# Side-chain swaps in a nanobody designed against a terminase

The target is a terminase from Streptomycetaceae.

Target sequence: MDFADEIAALGNSGRGIWDSVTADYDLSHFELRQLLEIARCADTLDALDADVRENGVMRDNKPNPATVEARQTRIVFARLCAALALPDLDEDEDAPPRYQRLGTRGPYRLVSEGK

Starting nanobody, numbered sequentially rather than by an antibody scheme: QVQLQESGGGLVQPGGSLRLSCAASGFSIYYFTMYWVRQAPEKGLEWVSTIELLTDETYYKDSVKGRFTVSRDNAKNTLYLQMNSLKPEDAAQYYCAKVLYSGGFGSPGRLKNSYRGQGTQVTVSS

The predicted pose of the binder on its target:
Amino acid sequence: MDFADEIAALGNSGRGIWDSVTADYDLSHFELRQLLEIARCADTLDALDADVRENGVMRDNKPNPATVEARQTRIVFARLCAALALPDLDEDEDAPPRYQRLGTRGPYRLVSEGK
Amino acid sequence: QVQLQESGGGLVQPGGSLRLSCAASGFSIYYFTMYWVRQAPEKGLEWVSTIELLTDETYYKDSVKGRFTVSRDNAKNTLYLQMNSLKPEDAAQYYCAKVLYSGGFGSPGRLKNSYRGQGTQVTVSS
């Protein structure tokens, strides 16, 4: 494993993601690199959310820059997870319908409407 | 260590209510999509409900929609399933499960460990 230094640098949330996913899945080297970026995003989001919690969502009648960056970091996090494309419970015939899942650029019409 | 621990099951009459809990440790449930799934005797796992990572958007199997509510408390790192108007067909062992993402396509043989705890039994009878 050539990610030892990067793993050691992860914060609590990033390390929790790393440990949890590698316990559940056998990942290729490329997939492990993607997971590392996901873990880093979680640590970044924690720091941004902490800034917003301490300083508020508005500064000088403008959005706190951390609020804006946190929103974009959540989008990136979700896209990285979708790109990693790890299997879930769809090995069972009763897995959630695919159109209710986050991630792809397909038509997600009516997902939030239930059916 | 990464752990999920379900609780709150029990015996209830038809039409009754139960609230299941799933306490997580070793990781933050905020960064995972969480499922409730259930298993009746001699049946496979049945998906019941989803709460999506980061957004808390929720989804339900049609047969439980309107009766069950999934939620989570990220500060307590705990997932909940409020079950109302319980029916005999809801009787099962209930598990919570975590996935990093719910929109991926499975690759057989790559999932190695359980995504769930030991479960909690829900029994519905008069």
């Amino acid at each position: 494993m050539d990610f030892a230094d990067e793993i050691a640098a992860l914060g609590n949330s990033g390390r929790g993601i790393w440990d949890s996913v590698t316990a559940d899945y056998d990942l290729s080297h490329f997939e492990l690199r993607q997971l590392l970026e996901i873990a880093r995003c979680a640590d970044t989001l924690d720091a941004l959310d902490a800034d917003v919690r301490e300083n508020g969502v508005m500064r000088d009648n403008k959005p706190n820059p951390a609020t804006v960056e946190a929103r974009q970091t959540r989008i990136v996090f979700a896209r990285l997870c979708a790109a990693l494309a790890l299997p879930d419970l769809d090995e069972d015939e009763d897995a959630p319908p695919r159109y209710q899942r986050l991630g792809t650029r397909g038509p997600y019409r009516l997902v939030s409407e239930g059916k | 260590q990464v752990q999920l621990q379900e609780s709150g099951g029990g015996l209830v009459q038809p039409g009754g209510s139960l609230r299941l809990s799933c306490a997580a440790s070793g990781f933050s449930i905020y960064y995972f999509t969480m499922y409730w799934v259930r298993q009746a005797p001699e049946k496979g796992l049945e998906w019941v409900s989803t709460i999506e990572l980061l957004t808390d958007e929720t989804y339900y199997k049609d047969s439980v929609k309107g009766r069950f509510t999934v939620s989570r408390d990220n500060a307590k790192n705990t997932l909940y399933l409020q079950m109302n108007s319980l029916k005999p067909e809801d009787a099962a062992q209930y598990y919570c499960a975590k996935v990093l993402y719910s929109g991926g396509f499975g690759s057989p043989g790559r999932l190695k460990n359980s995504y769930r705890g030991q479960g909690t039994q829900v029994t519905v009878s008069s």

Every structure and change in binding described here is a computational prediction, not an experimental observation.

## K98M and N113M

With K98M and N113M in CDR3, predicted affinity falls sharply. The binder's K98 normally hydrogen-bonds to target S20 and forms a salt bridge with target D24, whereas its N113 has no lasting contact. The candidate cannot be placed reliably. Losing the lysine is the likelier cause, though the swaps are not separated, and the starting nanobody remains the working design.

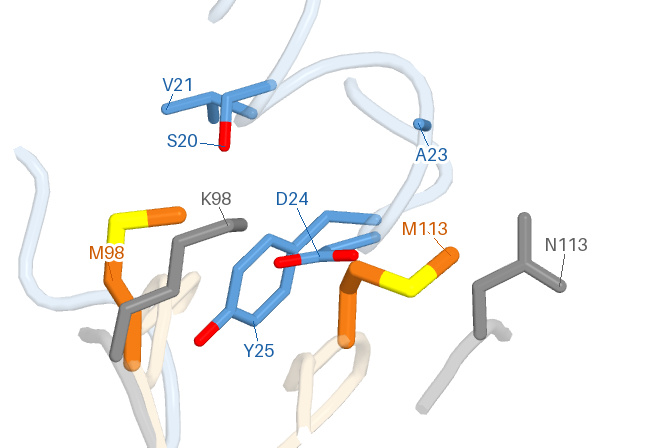
K98M and N113M laid onto the earlier pose, with old side chains gray, new ones orange and target residues, including S20 and D24, blue. Throughout, dashed lines are the polar contacts of just the one model drawn; only those that persist from model to model count as bonds in the text.

## Y101F

Y101F in CDR3 leaves predicted affinity about level and is not kept. Either ring lies against target C81 and A82, although the pose shifts and contact with target L102 goes. The hydroxyl seems to contribute little.

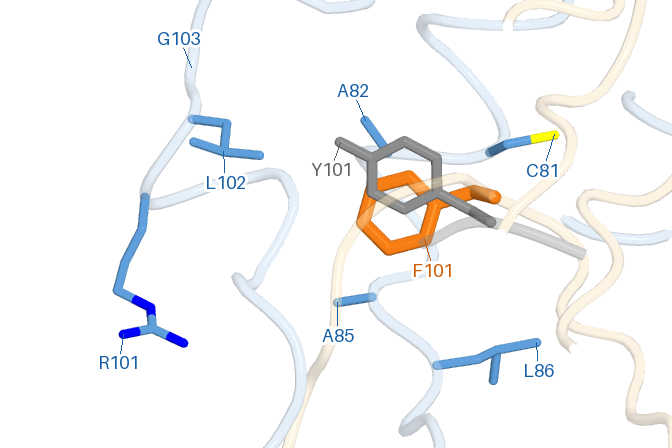
Y101F beside target C81, A82 and L102.

## A97R, F105R and S107P

The candidate combining A97R, F105R and S107P in CDR3 is predicted to bind better and becomes the working design. Direct contacts are sparse: R97 grazes target D88 and L89, R105 brushes target A85, and P107 has no consistent partner. In the shifted pose, however, the binder's G103 backbone hydrogen-bonds to target D88, and its R116 pairs with target D24. Added positive charge may suit this acidic surface, but no single swap can take the credit.

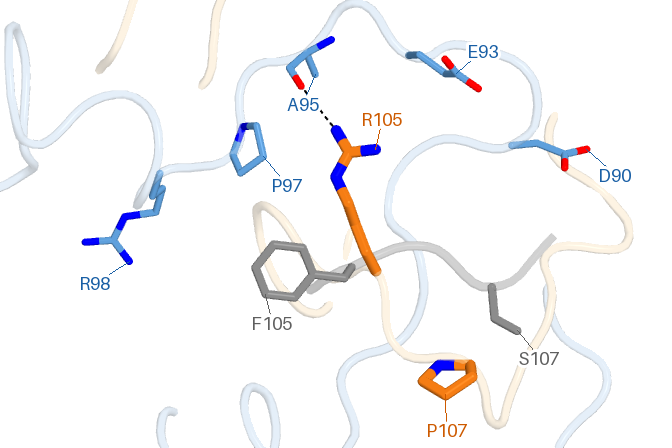
F105R and S107P with target D90, E93 and R98.

## Y31L, R97Y and P108S

Together, Y31L in CDR1 and R97Y and P108S in CDR3 are predicted to be severely damaging, and no dependable pose emerges. In the working design, Y31 nestles among target S13, I17, A42, L45 and F77, hydrogen-bonding to the target's D46 and A42 backbone. Leucine has neither the reach nor the hydroxyl for this, making it a suspect, though the other swaps may contribute.

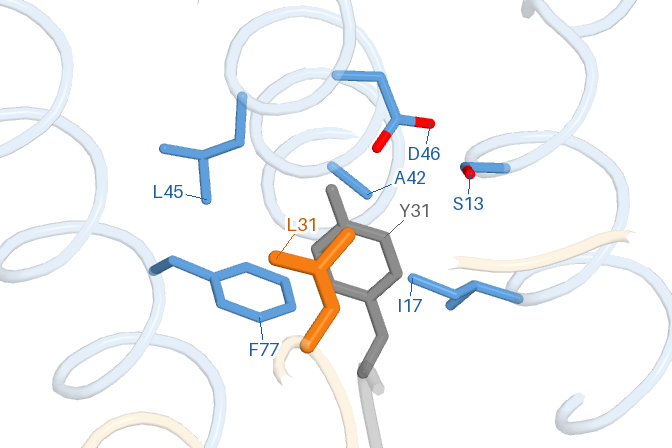
Y31L among target I17, A42, D46 and F77.

## L100F and L111Q

Predicted affinity is lower with the CDR3 swaps L100F and L111Q. The larger F100 reaches beyond target C81 to V21, I38, L84 and L86, while Q111 keeps target Y25 but loses D24 and L89. The binder also gives up its F27 contacts and R116 salt bridge. Those losses may outweigh the extra hydrophobic packing, and the pair is dropped.

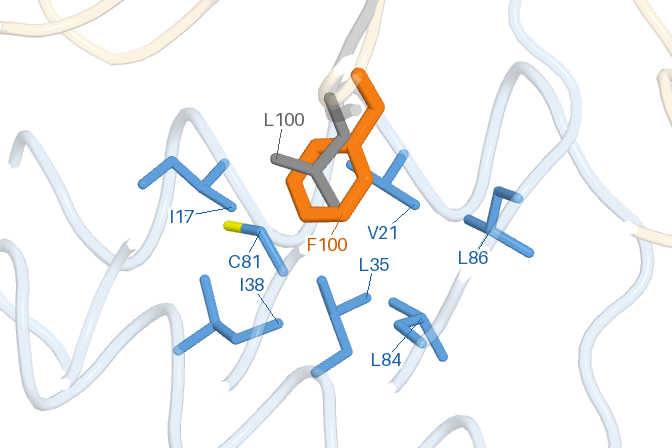
L100F among target V21, I38, C81 and L84.

## Y35F, G106Q and L111R

Y35F in CDR1, with G106Q and L111R in CDR3, is predicted to be tolerated, without gain. F35 loses the hydrogen bond to target D88, and Q106 exchanges a backbone bond with target A85 for contact with target P87. R111 adds a hydrogen bond to target Y25. These changes may offset one another, and the working design stands.

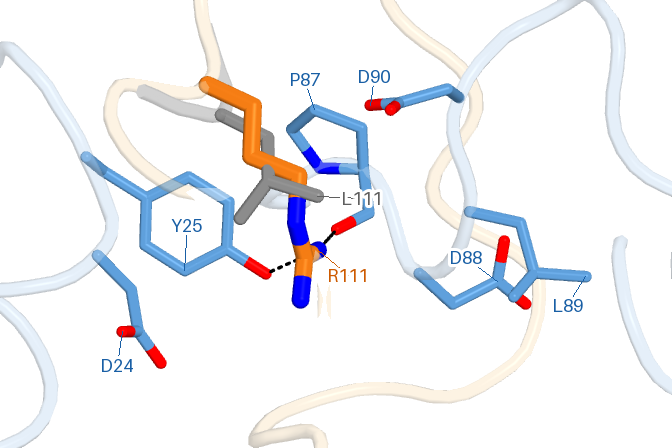
L111R near target D24, Y25 and L89.

## Y35H

Predicted affinity rises with Y35H alone, and this CDR1 swap is carried forward. Histidine keeps the hydrogen bond to target D88 while shedding tyrosine's packing against target D88 and L89. The pose adjusts, bringing the binder's Y101 against target A85. A smaller polar ring may let this target loop fit more comfortably.

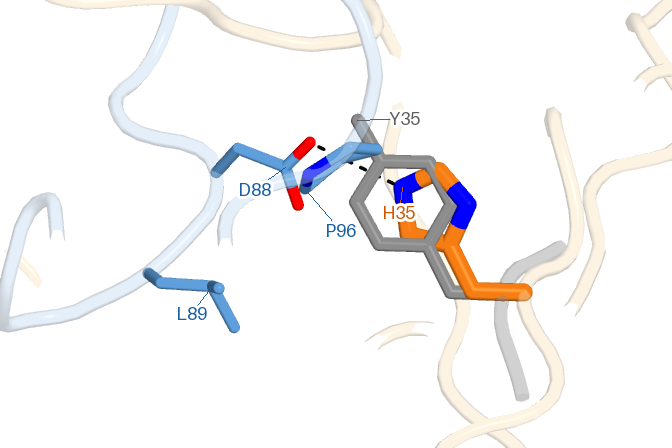
Y35H beside target D88, L89 and P96.

## R97M

R97M, at the base of CDR3, is predicted to bind worse, so arginine stays. Methionine actually makes fuller contact with target D88 and L89, but it removes a positive charge near the aspartate. The altered pose also puts the binder's E46 close to the similarly charged target D94. Charge plausibly matters more than packing here.

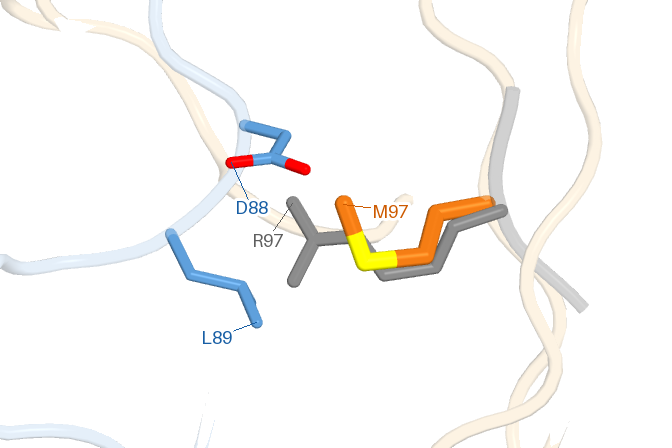
R97M next to target D88 and L89.

## Y31R and T55R

Pairing Y31R in CDR1 with T55R in CDR2 scores far below the working design, and the model cannot settle on a pose. The binder's T55 has no regular contact to lose, so suspicion falls on position 31. Arginine could in principle pair with target D46, but it probably sits poorly against the target's hydrophobic I17, L45 and F77.

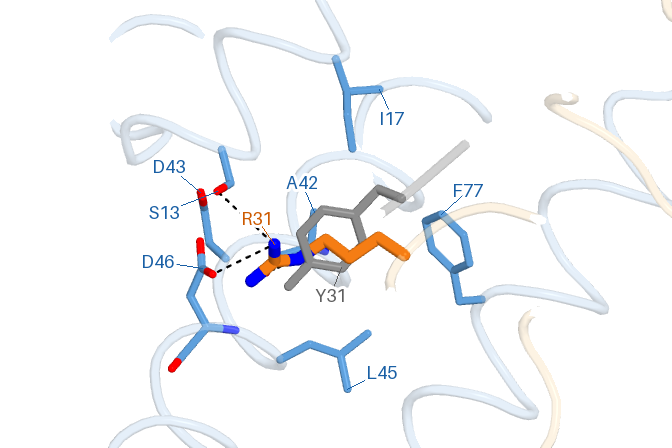
Y31R among target I17, L45, D46 and F77.

## Y31I, P108A and L111A

Predicted affinity falls steeply with Y31I in CDR1 plus P108A and L111A in CDR3, and the binding geometry is uncertain. Isoleucine cannot reproduce the tyrosine's side-chain hydrogen bonds, and alanine removes most of the leucine that meets target Y25 and L89. Each candidate lacking Y31 fares badly, which implicates that residue without isolating it.

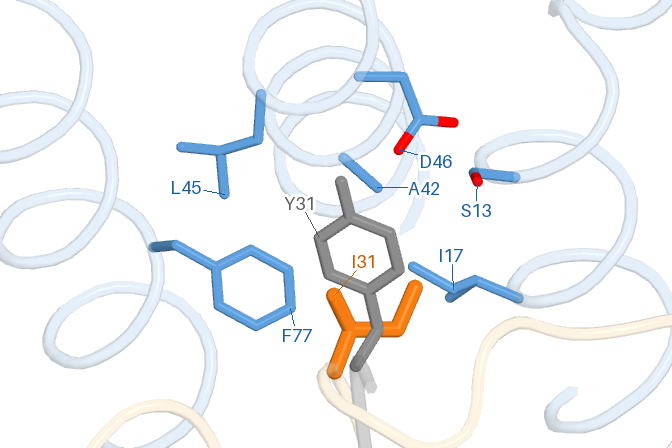
Y31I with target S13, A42, D46 and F77.

## F27Q and Y101L

A candidate carrying F27Q in CDR1 and Y101L in CDR3 is predicted to bind much worse. Q27 keeps target G16 but loses S20, and L101 keeps target C81 and A82 but loses A85. The binder's F32 also slips from target V21 toward S20. Aromatic rings may cover these helical surfaces better, though either swap could be responsible, and neither is kept.

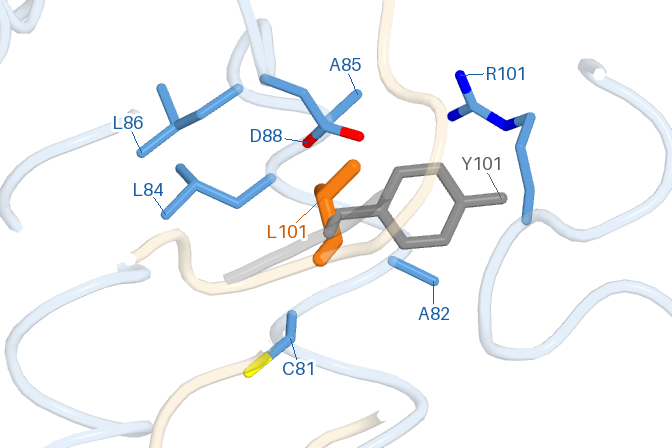
Y101L beside target C81, A82 and A85.

## P108A and G109S

P108A and G109S in CDR3 are jointly predicted to be advantageous, and both enter the working design. A108 only skims target E31 and P87, as S109 does target Y25, D26 and E31. As the pose shifts, the binder's K98 moves its hydrogen bond to the backbone of target S20. These contacts do not clearly explain the gain, which may reflect a change in loop shape.

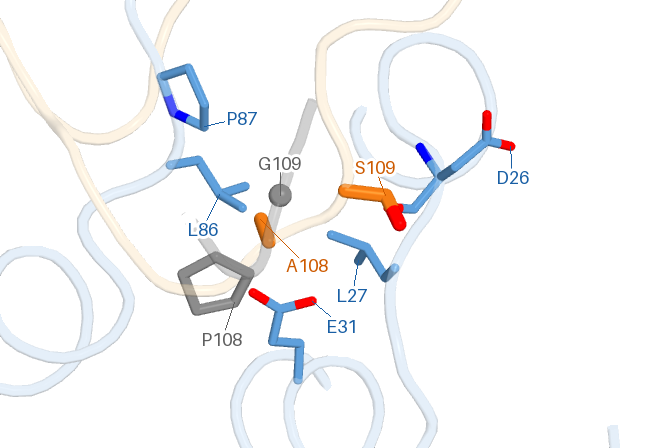
P108A and G109S near target D26, E31 and P87.

## R105G

With R105G in CDR3, predicted affinity is lower, and the swap is dropped. The backbone hydrogen bond to target A85 fades to a glancing contact, and the binder's H35 and K98 lose hydrogen bonds, although salt bridges form elsewhere. Glycine has the backbone atoms needed for the original bond, so its flexibility or the missing charge may be the problem.

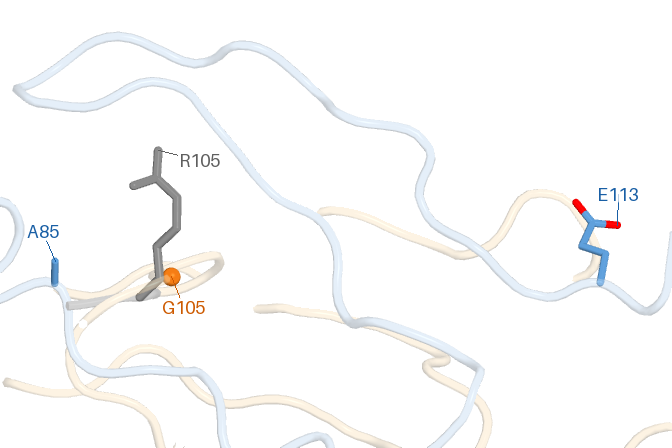
R105G with target A85 and E113.

## F27M, Y101F and G104D

Combining F27M in CDR1 with Y101F and G104D in CDR3 scores below the working design. M27 retains target G16 and S20, and F101 retains target C81 and A85 but not A82. D104 loses glycine's backbone hydrogen bond to target D88 and meets target Y108 instead. Repulsion between the aspartates is a reasonable explanation, though G104D is not tested alone.

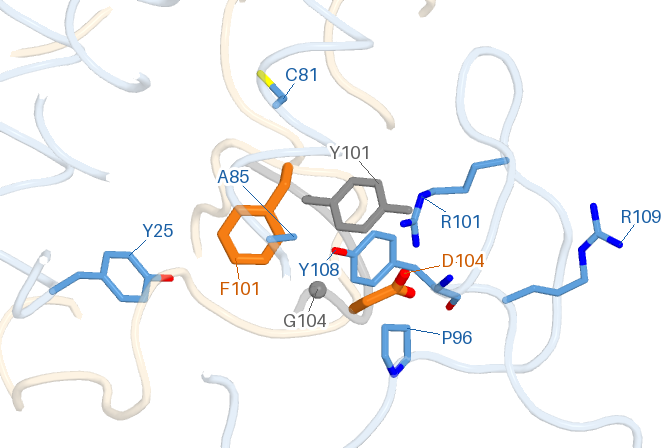
Y101F and G104D with target C81, A85 and Y108.

## Y101F

Tried alone on the current working design, Y101F makes no appreciable difference to predicted affinity, so tyrosine stays. The ring still covers target C81, A82 and A85. Elsewhere, the binder's G106 loses its backbone bond to target A85 while its R110 gains a salt bridge with target E31. The hydroxyl again looks dispensable.

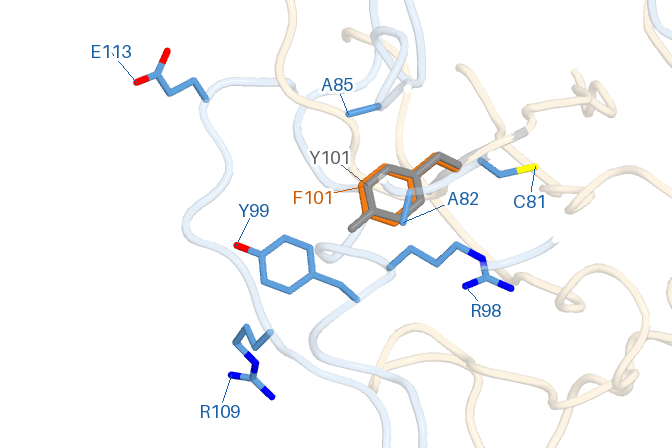
Y101F against target C81, A82 and A85.

## K112P

K112P in CDR3 is predicted to be neutral and is not adopted. Proline stays against target D24 and Y25 but, lacking both an amine and a backbone NH, loses the hydrogen bonds to target T22 and D24. A salt bridge gained between the binder's R110 and target E31 may compensate.

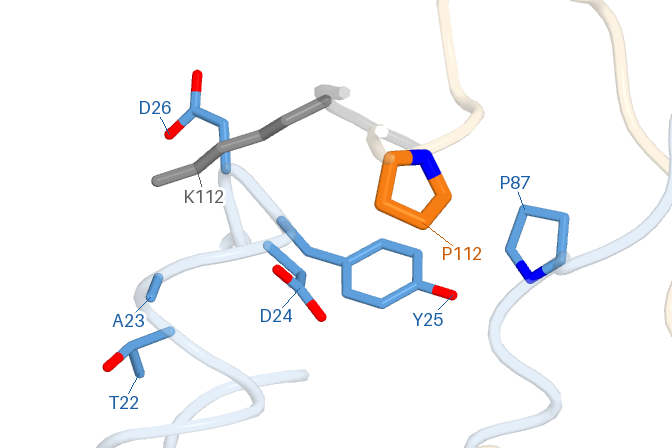
K112P alongside target T22, D24, Y25 and D26.

## L100K

Predicted affinity is far lower with L100K in CDR3, and leucine is retained. Lysine leaves the hydrophobic patch of target V21, I38 and C81 for target Y25, P87 and D88. The binder's Y101 moves into the vacated space, and its H35 and K98 lose hydrogen bonds. The cost of burying a charge probably drives this rearrangement.

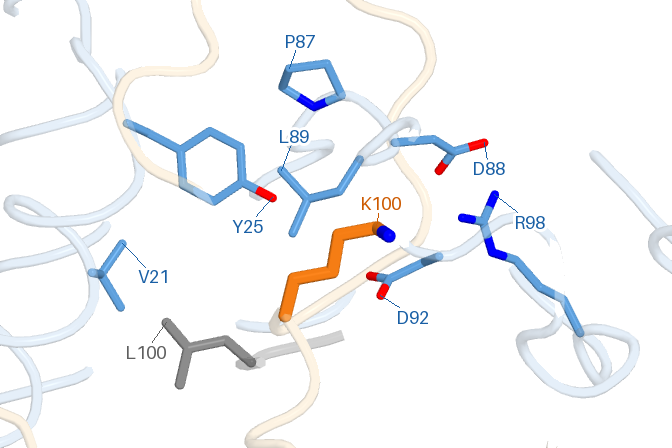
L100K with target V21, Y25, P87 and D88.

## The final design and what the target favors

The best design carries Y35H, A97R, F105R, S107P, P108A and G109S. It is predicted to bind far better than the starting nanobody, with a confidently modelled interface.

Final sequence: QVQLQESGGGLVQPGGSLRLSCAASGFSIYYFTMHWVRQAPEKGLEWVSTIELLTDETYYKDSVKGRFTVSRDNAKNTLYLQMNSLKPEDAAQYYCRKVLYSGGRGPASRLKNSYRGQGTQVTVSS

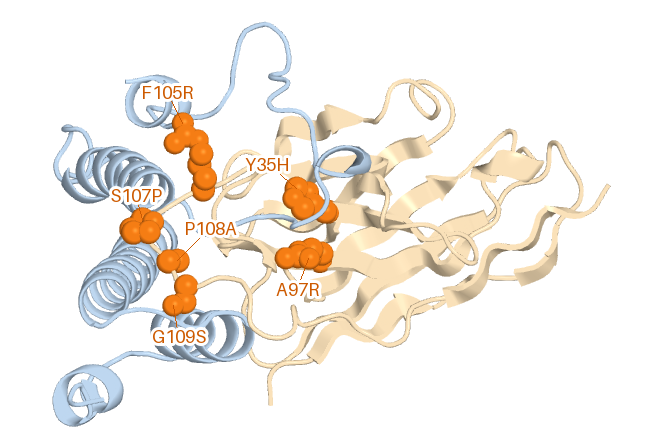
The final complex, with the target pale blue, the binder pale orange and side chains that differ from the start as orange spheres.

Against the target's helices, the predictions favor aromatic and hydrophobic side chains with well-placed polar groups. On the binder, that means tyrosine at 31 to reach target A42 and D46, leucine at 100 for the hydrophobic patch, and lysine at 98 facing target S20 and D24. Aromatic rings also appear preferable at 27 and at 101, where tyrosine and phenylalanine serve about equally. Except at 100, the evidence of harm from replacing these comes from combined swaps.

Along the target's A85 to L89 loop, the predictions favor histidine at binder position 35, arginine at 97 and 105, and a backbone from 103 to 106 positioned to hydrogen-bond with target A85 and D88. Alanine and serine at binder positions 108 and 109 help as a pair, while 112 tolerates proline. The results argue against replacing Y31, putting lysine at 100, removing the positive charge at 97 or 105 and, more tentatively, placing an acid beside target D88.